# Side-chain swaps in a nanobody modelled against a BrnT family toxin

The target was a BrnT family toxin from the Terrabacteria group.

Target sequence: MEFDWDDANTEHIARHAVHPEEAEEAVTDPDRVGAPAYHAQNGERRQAITGQTEDGRLLTVILTRRDDLLRVITARDASESERRAYRR

Starting nanobody, numbered sequentially along the chain: QVQLQESGGGLVQAGGSLRLSCAASGSTDGINTMGWYRQAPGKEREFVAAISYGGYTVYADSVKGRFTISRDNAKNTVYLQMNSLKPEDTAVYYCAVIYEYDPDYLYWGQGTQVTVSS

Predicted structure:
């Protein structure tokens, strides 16, 4: 599984104090919880994943698939409801 | 509609300290990341610091080690402790928030002036 990183999405998640490494760790967490896929306004199919980083941080990562790569649209700390879903 | 009210700005000599506060009211449900930006006269607004819902922080290189961001989630308030201030820190400081459900959009406060004299 490879990720599609560039300056745009790396800088975007930096504003949430998230590094690309942390987003990847959350997405690959064996205990991750996914929400049903949905479509953005532009028709792009998106997936939300809540998972834990190696240091124990809970992130929600919004992804889309582009060819054989996963593109992180955004990543942020999980909300209270997302944390509850993860710990369930 | 969220309302963001900054306070704590003012005039201070180089080497001094100020503490900014920003209280969010109104539509506060779902506020995730809170932060500070600044704009000096004739320049573009630039990132200063942000703090995530879980308390993780990020700083612009120009303020690392001098500024500390913190938040009180119960009060929906974000703080910026600014130490070792320099004349180049002079700017209008803006509070900003990002909602969990609209992560691509920043909501701004009115701004508070910080002036550092040499």
């Amino acid at each position: 599984m490879e990720f599609d990183w560039d300056d745009a999405n790396t800088e975007h998640i930096a504003r949430h104090a998230v590094h690309p490494e942390e987003a990847e760790e959350a997405v690959t967490d064996p205990d991750r919880v996914g929400a049903p896929a949905y479509h953005a306004q532009n028709g792009e199919r998106r997936q939300a994943i809540t998972g834990q980083t190696e240091d124990g941080r809970l992130l929600t990562v919004i992804l889309t698939r582009r060819d054989d790569l996963l593109r992180v649209i955004t990543a942020r700390d999980a909300s209270e409801s997302e944390r509850r879903a993860y710990r369930r | 509609q969220v309302q963001l009210q900054e306070s704590g700005g003012g005039l201070v000599q180089a080497g001094g300290s100020l503490r900014l506060s920003c209280a969010a009211s109104g539509s506060t449900d779902g506020i995730n990341t809170m932060g500070w930006y600044r704009q000096a006269p004739g320049k573009e607004r630039e990132f200063v610091a942000a703090i995530s819902y879980g308390g993780y922080t990020v700083y612009a290189d120009s303020v690392k080690g001098r500024f500390t961001i913190s938040r009180d989630n119960a009060k929906n308030t974000v703080y910026l402790q600014m130490n070792s201030l320099k004349p180049e820190d002079t700017a209008v400081y803006y509070c900003a928030v990002i909602y969990e459900y609209d992560p691509d959009y920043l909501y701004w406060g009115q701004g508070t002036q910080v002036t550092v004299s040499s």

All structures and binding outcomes below were computed, and none was measured experimentally.

## S52I/I98L

In the starting nanobody, the initial parent, Ser52 of CDR2 hydrogen-bonded to target Asp77, and Ile98 of CDR3 lay against target His16. Predicted binding was greatly reduced by the two swaps. The candidate could not be placed reliably on the toxin. Isoleucine cannot donate a side-chain hydrogen bond to aspartate, which may have mattered, although the reshaped side chain at 98 could also have contributed.

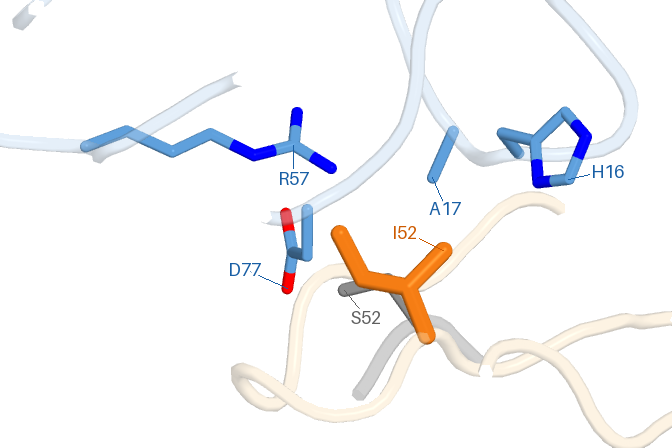
S52I overlaid on the parent's pose near target His16, Ala17, Arg57 and Asp77, with the old side chain gray, the new one orange and target residues blue. Here and below, any dashes link polar atoms that lie close in one sampled model; some don't hold up in repeat predictions, and the text doesn't count them.

## G54N/Y56E

Both swaps lay in CDR2, where the Gly54 backbone hydrogen-bonded to target Asp77 and Tyr56 rested on target Arg57. Predicted affinity was much lower, and no dependable binding mode emerged. Glutamate might pair with arginine in principle, but it lacks the flat ring that can lie along that side chain.

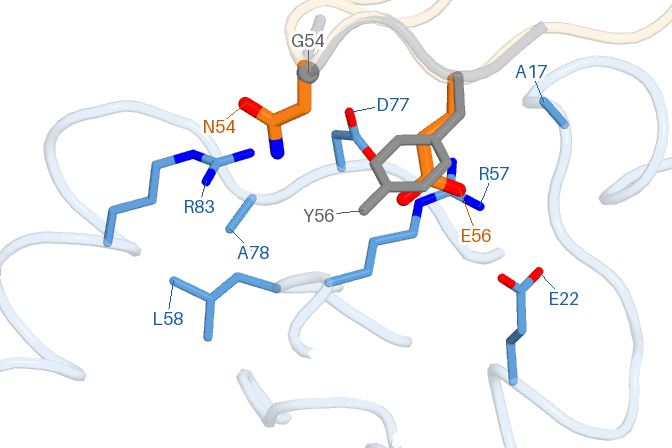
Y56E and G54N overlaid on the parent's pose near target Glu22, Arg57, Asp77 and Arg83.

## S52T/Y53N

Ser52 bonded to target Asp77, while its CDR2 neighbor Tyr53 touched and hydrogen-bonded to target Glu80. This candidate was predicted to bind worse, and its placement was uncertain. Threonine retains a hydroxyl but adds a methyl branch that may have crowded the site, and asparagine may have been too short to reach Glu80.

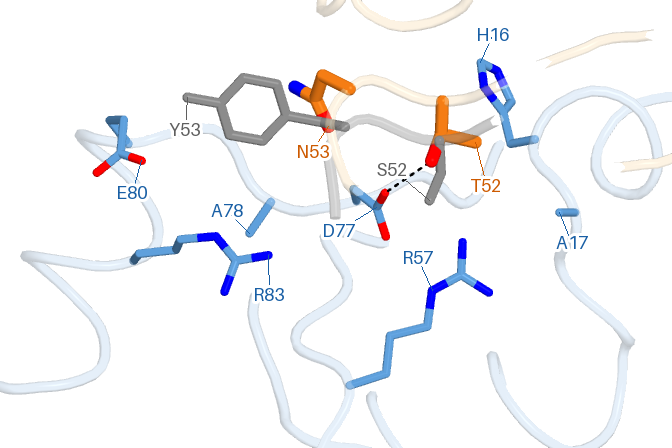
S52T and Y53N with target Arg57, Asp77, Glu80 and Arg83.

## S52W/Y56W

Tryptophan replaced both Ser52, the partner of target Asp77, and Tyr56, which covered target Arg57. Predicted binding was sharply reduced, with no trustworthy complex. Two bulky indole rings so close together in CDR2 may not have fitted against the toxin.

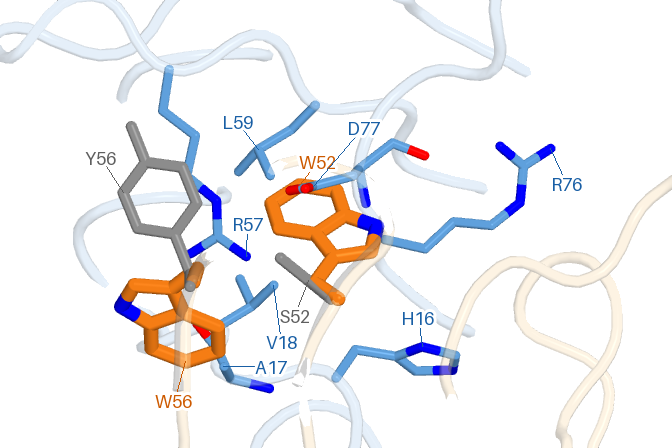
Y56W and S52W overlaid on the parent's pose near target His16, Ala17, Arg57 and Asp77.

## T33S/A50K

Thr33 in CDR1 packed against and hydrogen-bonded to target His16, and Ala50 in CDR2 grazed target Arg15. The swaps lowered predicted affinity and left the binding geometry unresolved. Lysine would bring a long, positive side chain close to an arginine, while serine would give up a methyl group near His16. Either could have been unfavorable.

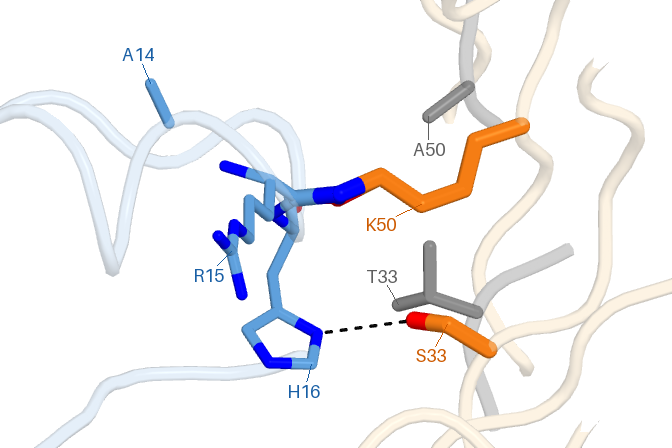
T33S and A50K with target Ala14, Arg15 and His16.

## A50V/Y56N

Here Ala50, at the edge of target Arg15, was enlarged, and Tyr56, on target Arg57, was shortened. The candidate was predicted to bind far worse and had no reliable orientation. Loss of the tyrosine ring was again a plausible cause, but could not be separated from the added bulk at 50.

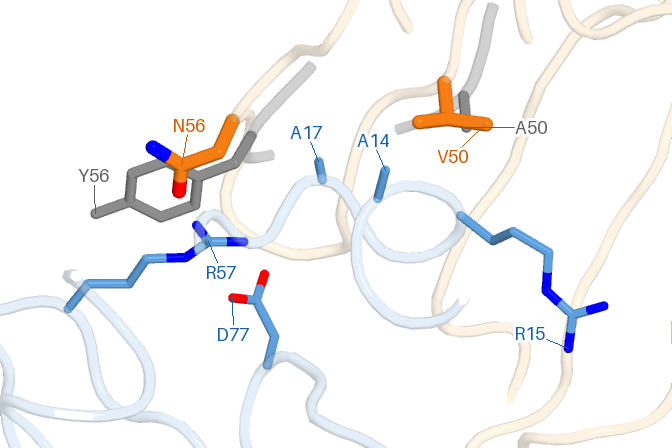
Y56N and A50V with target Ala14, Arg15, Ala17, Arg57 and Asp77.

## G54S/Y101H

Gly54 reached target Asp77 through its backbone, and Tyr101 in CDR3 made no lasting contact with the toxin. Predicted binding was improved, and this candidate became the parent.

Ser54 kept the backbone bond and added a side-chain hydrogen bond to Asp77, which binder Tyr53 now also engaged through packing and a backbone bond. His101 had no stable partner. Binder Glu100 lost its hydrogen bond to target Ser79 but also its proximity to the like-charged target Glu82. Extra bonding to Asp77 and less repulsion could explain the gain, though neither swap was tested alone.

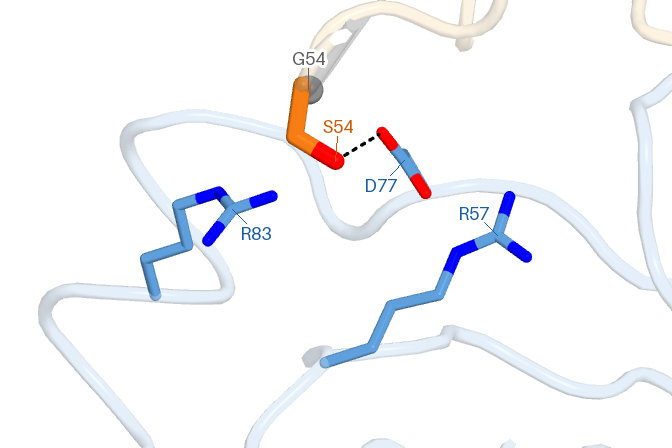
G54S with target Arg57, Asp77 and Arg83.

## S54R/E100H

The new Ser54 bonded to target Asp77, and Glu100 in CDR3 met target Arg76 through packing and a backbone hydrogen bond. Predicted affinity was far lower, and the complex was poorly defined. Despite complementing Asp77 in charge, arginine may have been too long for this position, and the second swap removed an acid from an arginine-rich surface.

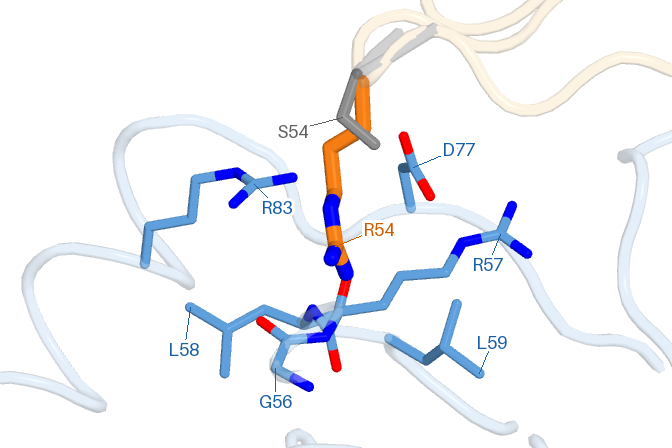
S54R overlaid on the parent's pose near target Arg57, Leu59, Asp77 and Arg83.

## Y105N/L106A

Neither Tyr105 nor Leu106, late in CDR3, touched the toxin consistently. With both made smaller, predicted binding was greatly improved, and the candidate replaced the parent.

Asn105 and Ala106 also lacked steady contacts, but the nanobody shifted on the target. Its framework Phe47 now lay against target Ala14, its Ala50 met target Ala17, and its Thr57 backbone hydrogen-bonded to target His19. Hydrogen bonds from binder Asn32 and Tyr53 to target Asp77, and from binder Thr33 to target His16, were lost. The effect was presumably indirect, with a less bulky CDR3 permitting a better overall fit.

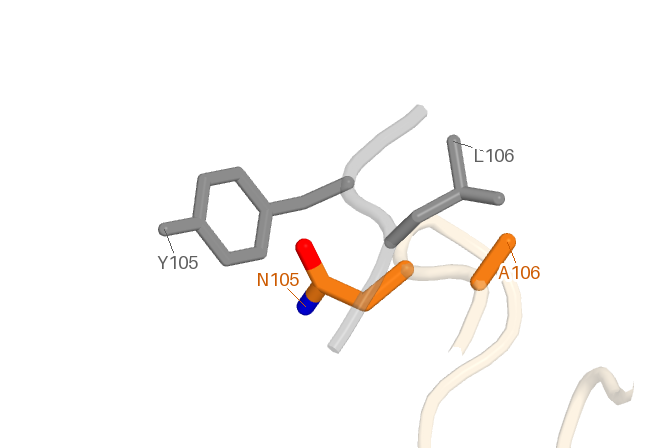
L106A and Y105N, with no target residue close enough to be drawn.

## S52Q/V58S

In the shifted parent, Ser52 only brushed target Ala17, Arg57 and Asp77, whereas Val58 in CDR2 nestled against target Ala14, Ala17, Val18 and His19. This pair was predicted to bind much worse, and no credible pose was obtained. Serine probably suited that largely nonpolar patch poorly, and glutamine may have been too long at 52.

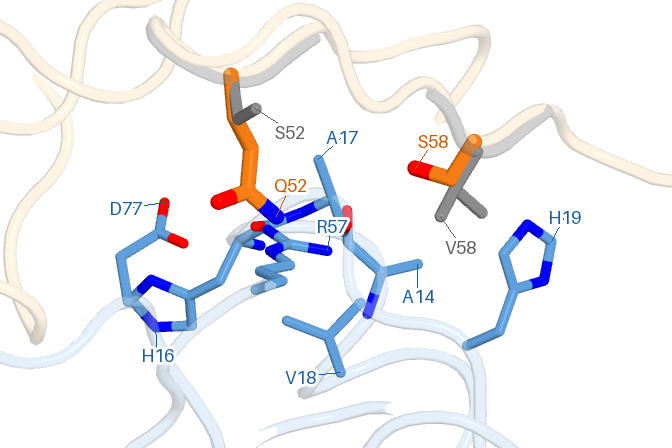
V58S and S52Q overlaid on the parent's pose near target Ala14, Ala17, Val18, His19 and Asp77.

## S52N/Y99F

Ser52 was again exchanged at its loose contact with target Ala17, Arg57 and Asp77, together with Tyr99, a CDR3 residue without a steady partner. Predicted affinity was higher, so both swaps passed into the parent.

Asn52 hydrogen-bonded to Asp77, while Phe99 formed no persistent contact. Binder Glu100 gave up its packing on target Ser79 and its bond to the backbone of target Glu80. The amide at 52 plausibly spanned a gap that serine no longer could, although Y99F may have contributed.

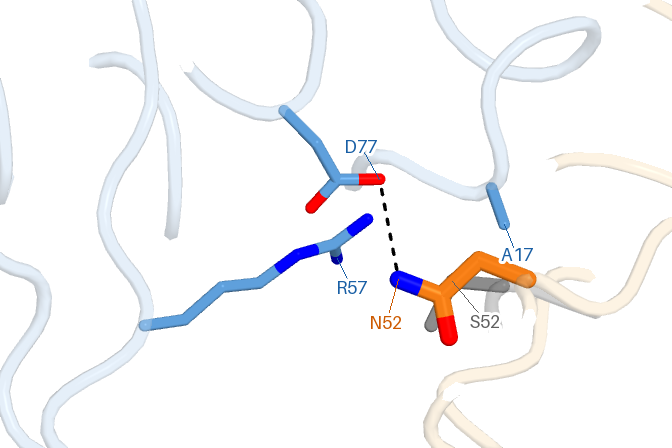
S52N with target Ala17, Arg57 and Asp77.

## Y56L/I98F

Tyr56 lay on target Arg57, and Ile98 sat against target Arg15 and His16. The swaps strongly reduced predicted binding. Leu56 and Phe98 nevertheless touched the same residues as before, so the contacts did not explain the loss. Leucine may be a poorer partner for arginine than an aromatic ring, or phenylalanine may have fitted awkwardly.

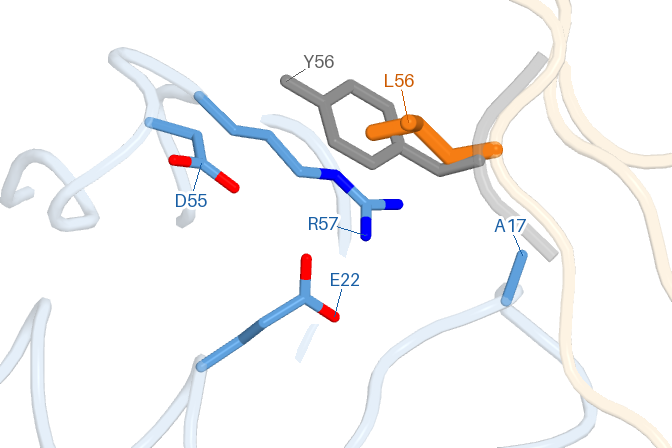
Y56L with target Ala17, Glu22, Asp55 and Arg57.

## Y56L/V58G

The same swap of Tyr56, over target Arg57, was combined with removal of the Val58 side chain from target Ala14, Ala17, Val18 and His19. Predicted affinity was again much lower. Leu56 stayed on Arg57, but Gly58 only skimmed the two alanines, and binder Thr33 came away from target His16. Emptying the valine site was a likely cost, and Y56L, common to this candidate and the previous one, may have added to it.

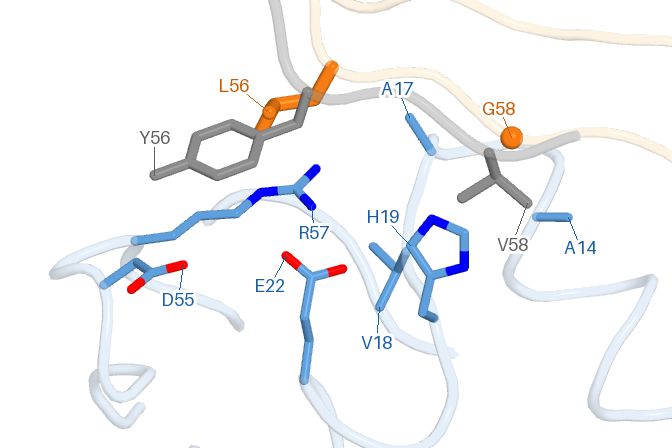
V58G and Y56L with target Ala14, Ala17, Val18, His19 and Arg57.

## V58I/E100Y

Val58 occupied the patch around target Ala17 and Val18, and Glu100 in this parent formed a salt bridge with target Arg83. The candidate was predicted to bind far worse, with no well-defined position on the toxin. Tyrosine could not preserve the charge pair, and even one extra carbon at 58 may have overfilled a snug site.

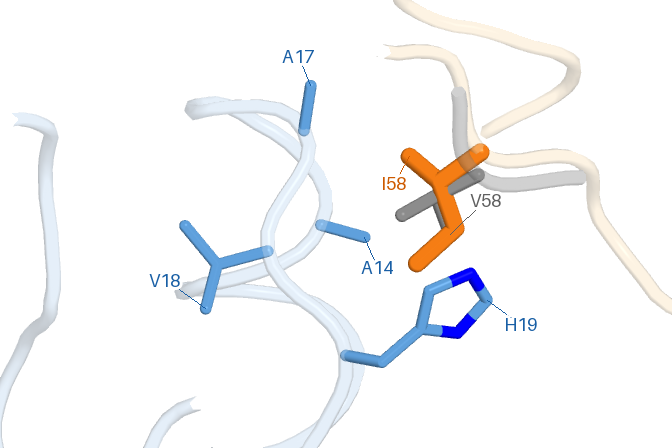
V58I with target Ala14, Ala17, Val18 and His19.

## A50V/I51E

In CDR2, Ala50 rested against target Ala17, which Ile51 touched only marginally. Predicted binding was reduced. Val50 maintained the contact, while Glu51 made none consistently. These small differences explained little. Position 51 usually faces the nanobody core, where a charge could unsettle the loop, but A50V had now appeared in two candidates with lower predicted affinity.

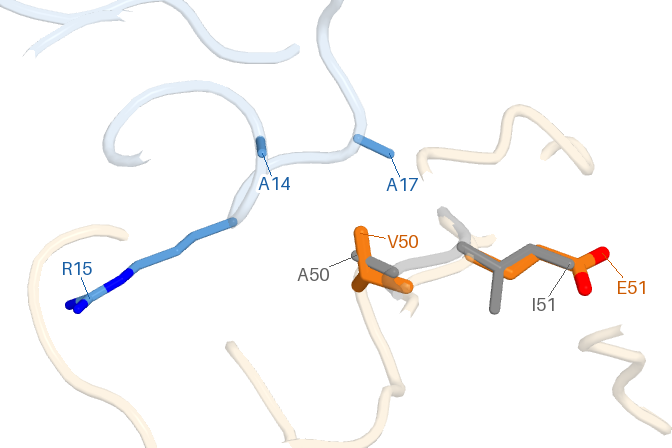
A50V and I51E with target Ala14, Arg15 and Ala17.

## V58H/I98D

Polar residues replaced Val58, on target Ala14, Ala17, Val18 and His19, and Ile98, on target Arg15 and His16. The result was a much lower predicted affinity and an unresolved binding mode. Any attraction between Asp98 and Arg15 was evidently not enough, perhaps because both sites depended on close nonpolar packing.

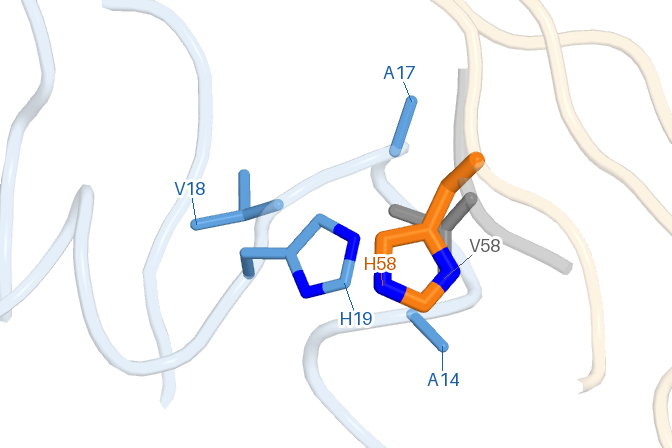
V58H with target Ala14, Ala17, Val18 and His19.

## N52S/E100F

Asn52, hydrogen-bonded to target Asp77, was returned to serine, and Glu100, paired with target Arg83, became phenylalanine. This candidate was predicted to bind worse. Ser52 made only glancing contact with target Ala17, Arg57 and Asp77, and Phe100 with target Asp77 and Ala78. Binder Phe47 also left target Glu11. The missing hydrogen bond and salt bridge offered a likely explanation, though their shares were unknown.

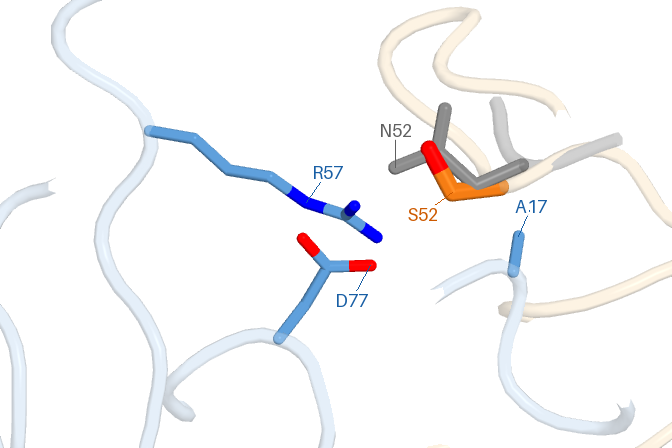
N52S with target Ala17, Arg57 and Asp77.

## N32Y/V58Q

Asn32 in CDR1 hydrogen-bonded to target Asp77 in this parent, and Val58 filled the patch beside target Ala17. Predicted binding was greatly reduced, and the candidate could not be positioned with confidence. Tyrosine may have been too large to reproduce the Asp77 bond, and glutamine too long and polar for the valine site.

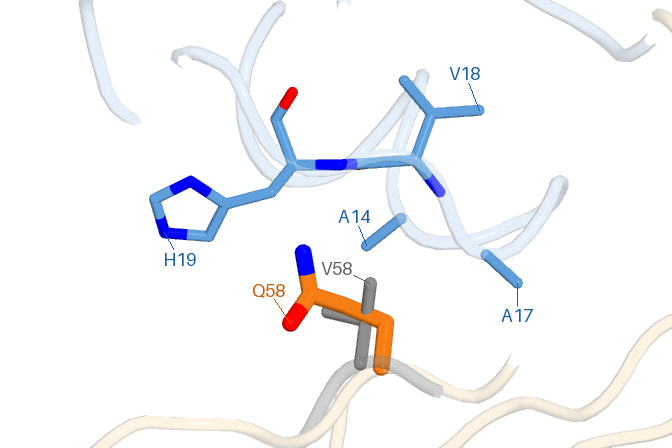
V58Q with target Ala14, Ala17, Val18 and His19.

## The best design and what the predictions favored

The best design carried S52N/G54S/Y99F/Y101H/Y105N/L106A. Its modelled interface was confident, and it was predicted to bind far better than the starting nanobody.

Final sequence: QVQLQESGGGLVQAGGSLRLSCAASGSTDGINTMGWYRQAPGKEREFVAAINYSGYTVYADSVKGRFTISRDNAKNTVYLQMNSLKPEDTAVYYCAVIFEHDPDNAYWGQGTQVTVSS

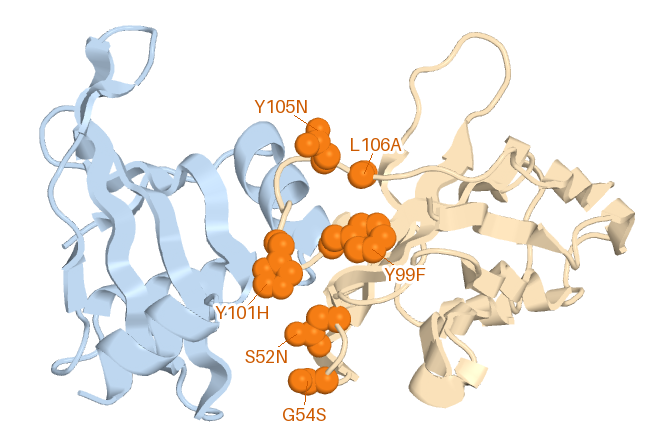
The final complex, with the target pale blue, the binder pale orange and side chains differing from the start shown as orange spheres.

On the target's stretch from Glu11 to His19, the predictions favored close packing, mostly by nonpolar side chains. Binder Val58 covered Ala14, Ala17, Val18 and His19, and binder Ala50 met Ala17. Binder Ile98 lay on Arg15 and His16, supported by Tyr37 and Thr33, respectively. Binder Phe47 rested on Glu11 and Ala14, and the Thr57 backbone bonded to His19.

Target Asp77 was best served by short, neutral hydrogen-bond donors, finally binder Asn32 and Asn52. Binder Ser54 arrived with a predicted gain, but its bonds were not among the final contacts. Among the target's arginines, the predictions favored binder Tyr56 against Arg57 and an acid, Glu100, opposite Arg83, while Pro103 lay on Arg76. Smaller residues at binder positions 105 and 106 gave the largest predicted gain without steadily touching the toxin.

The predictions argued against bulky residues at binder positions 32, 50, 52 and 54, against removing the charge at 100, and against replacing Tyr56, Val58 or Ile98, even conservatively. Because every candidate carried two swaps, these position-specific preferences remained inferences.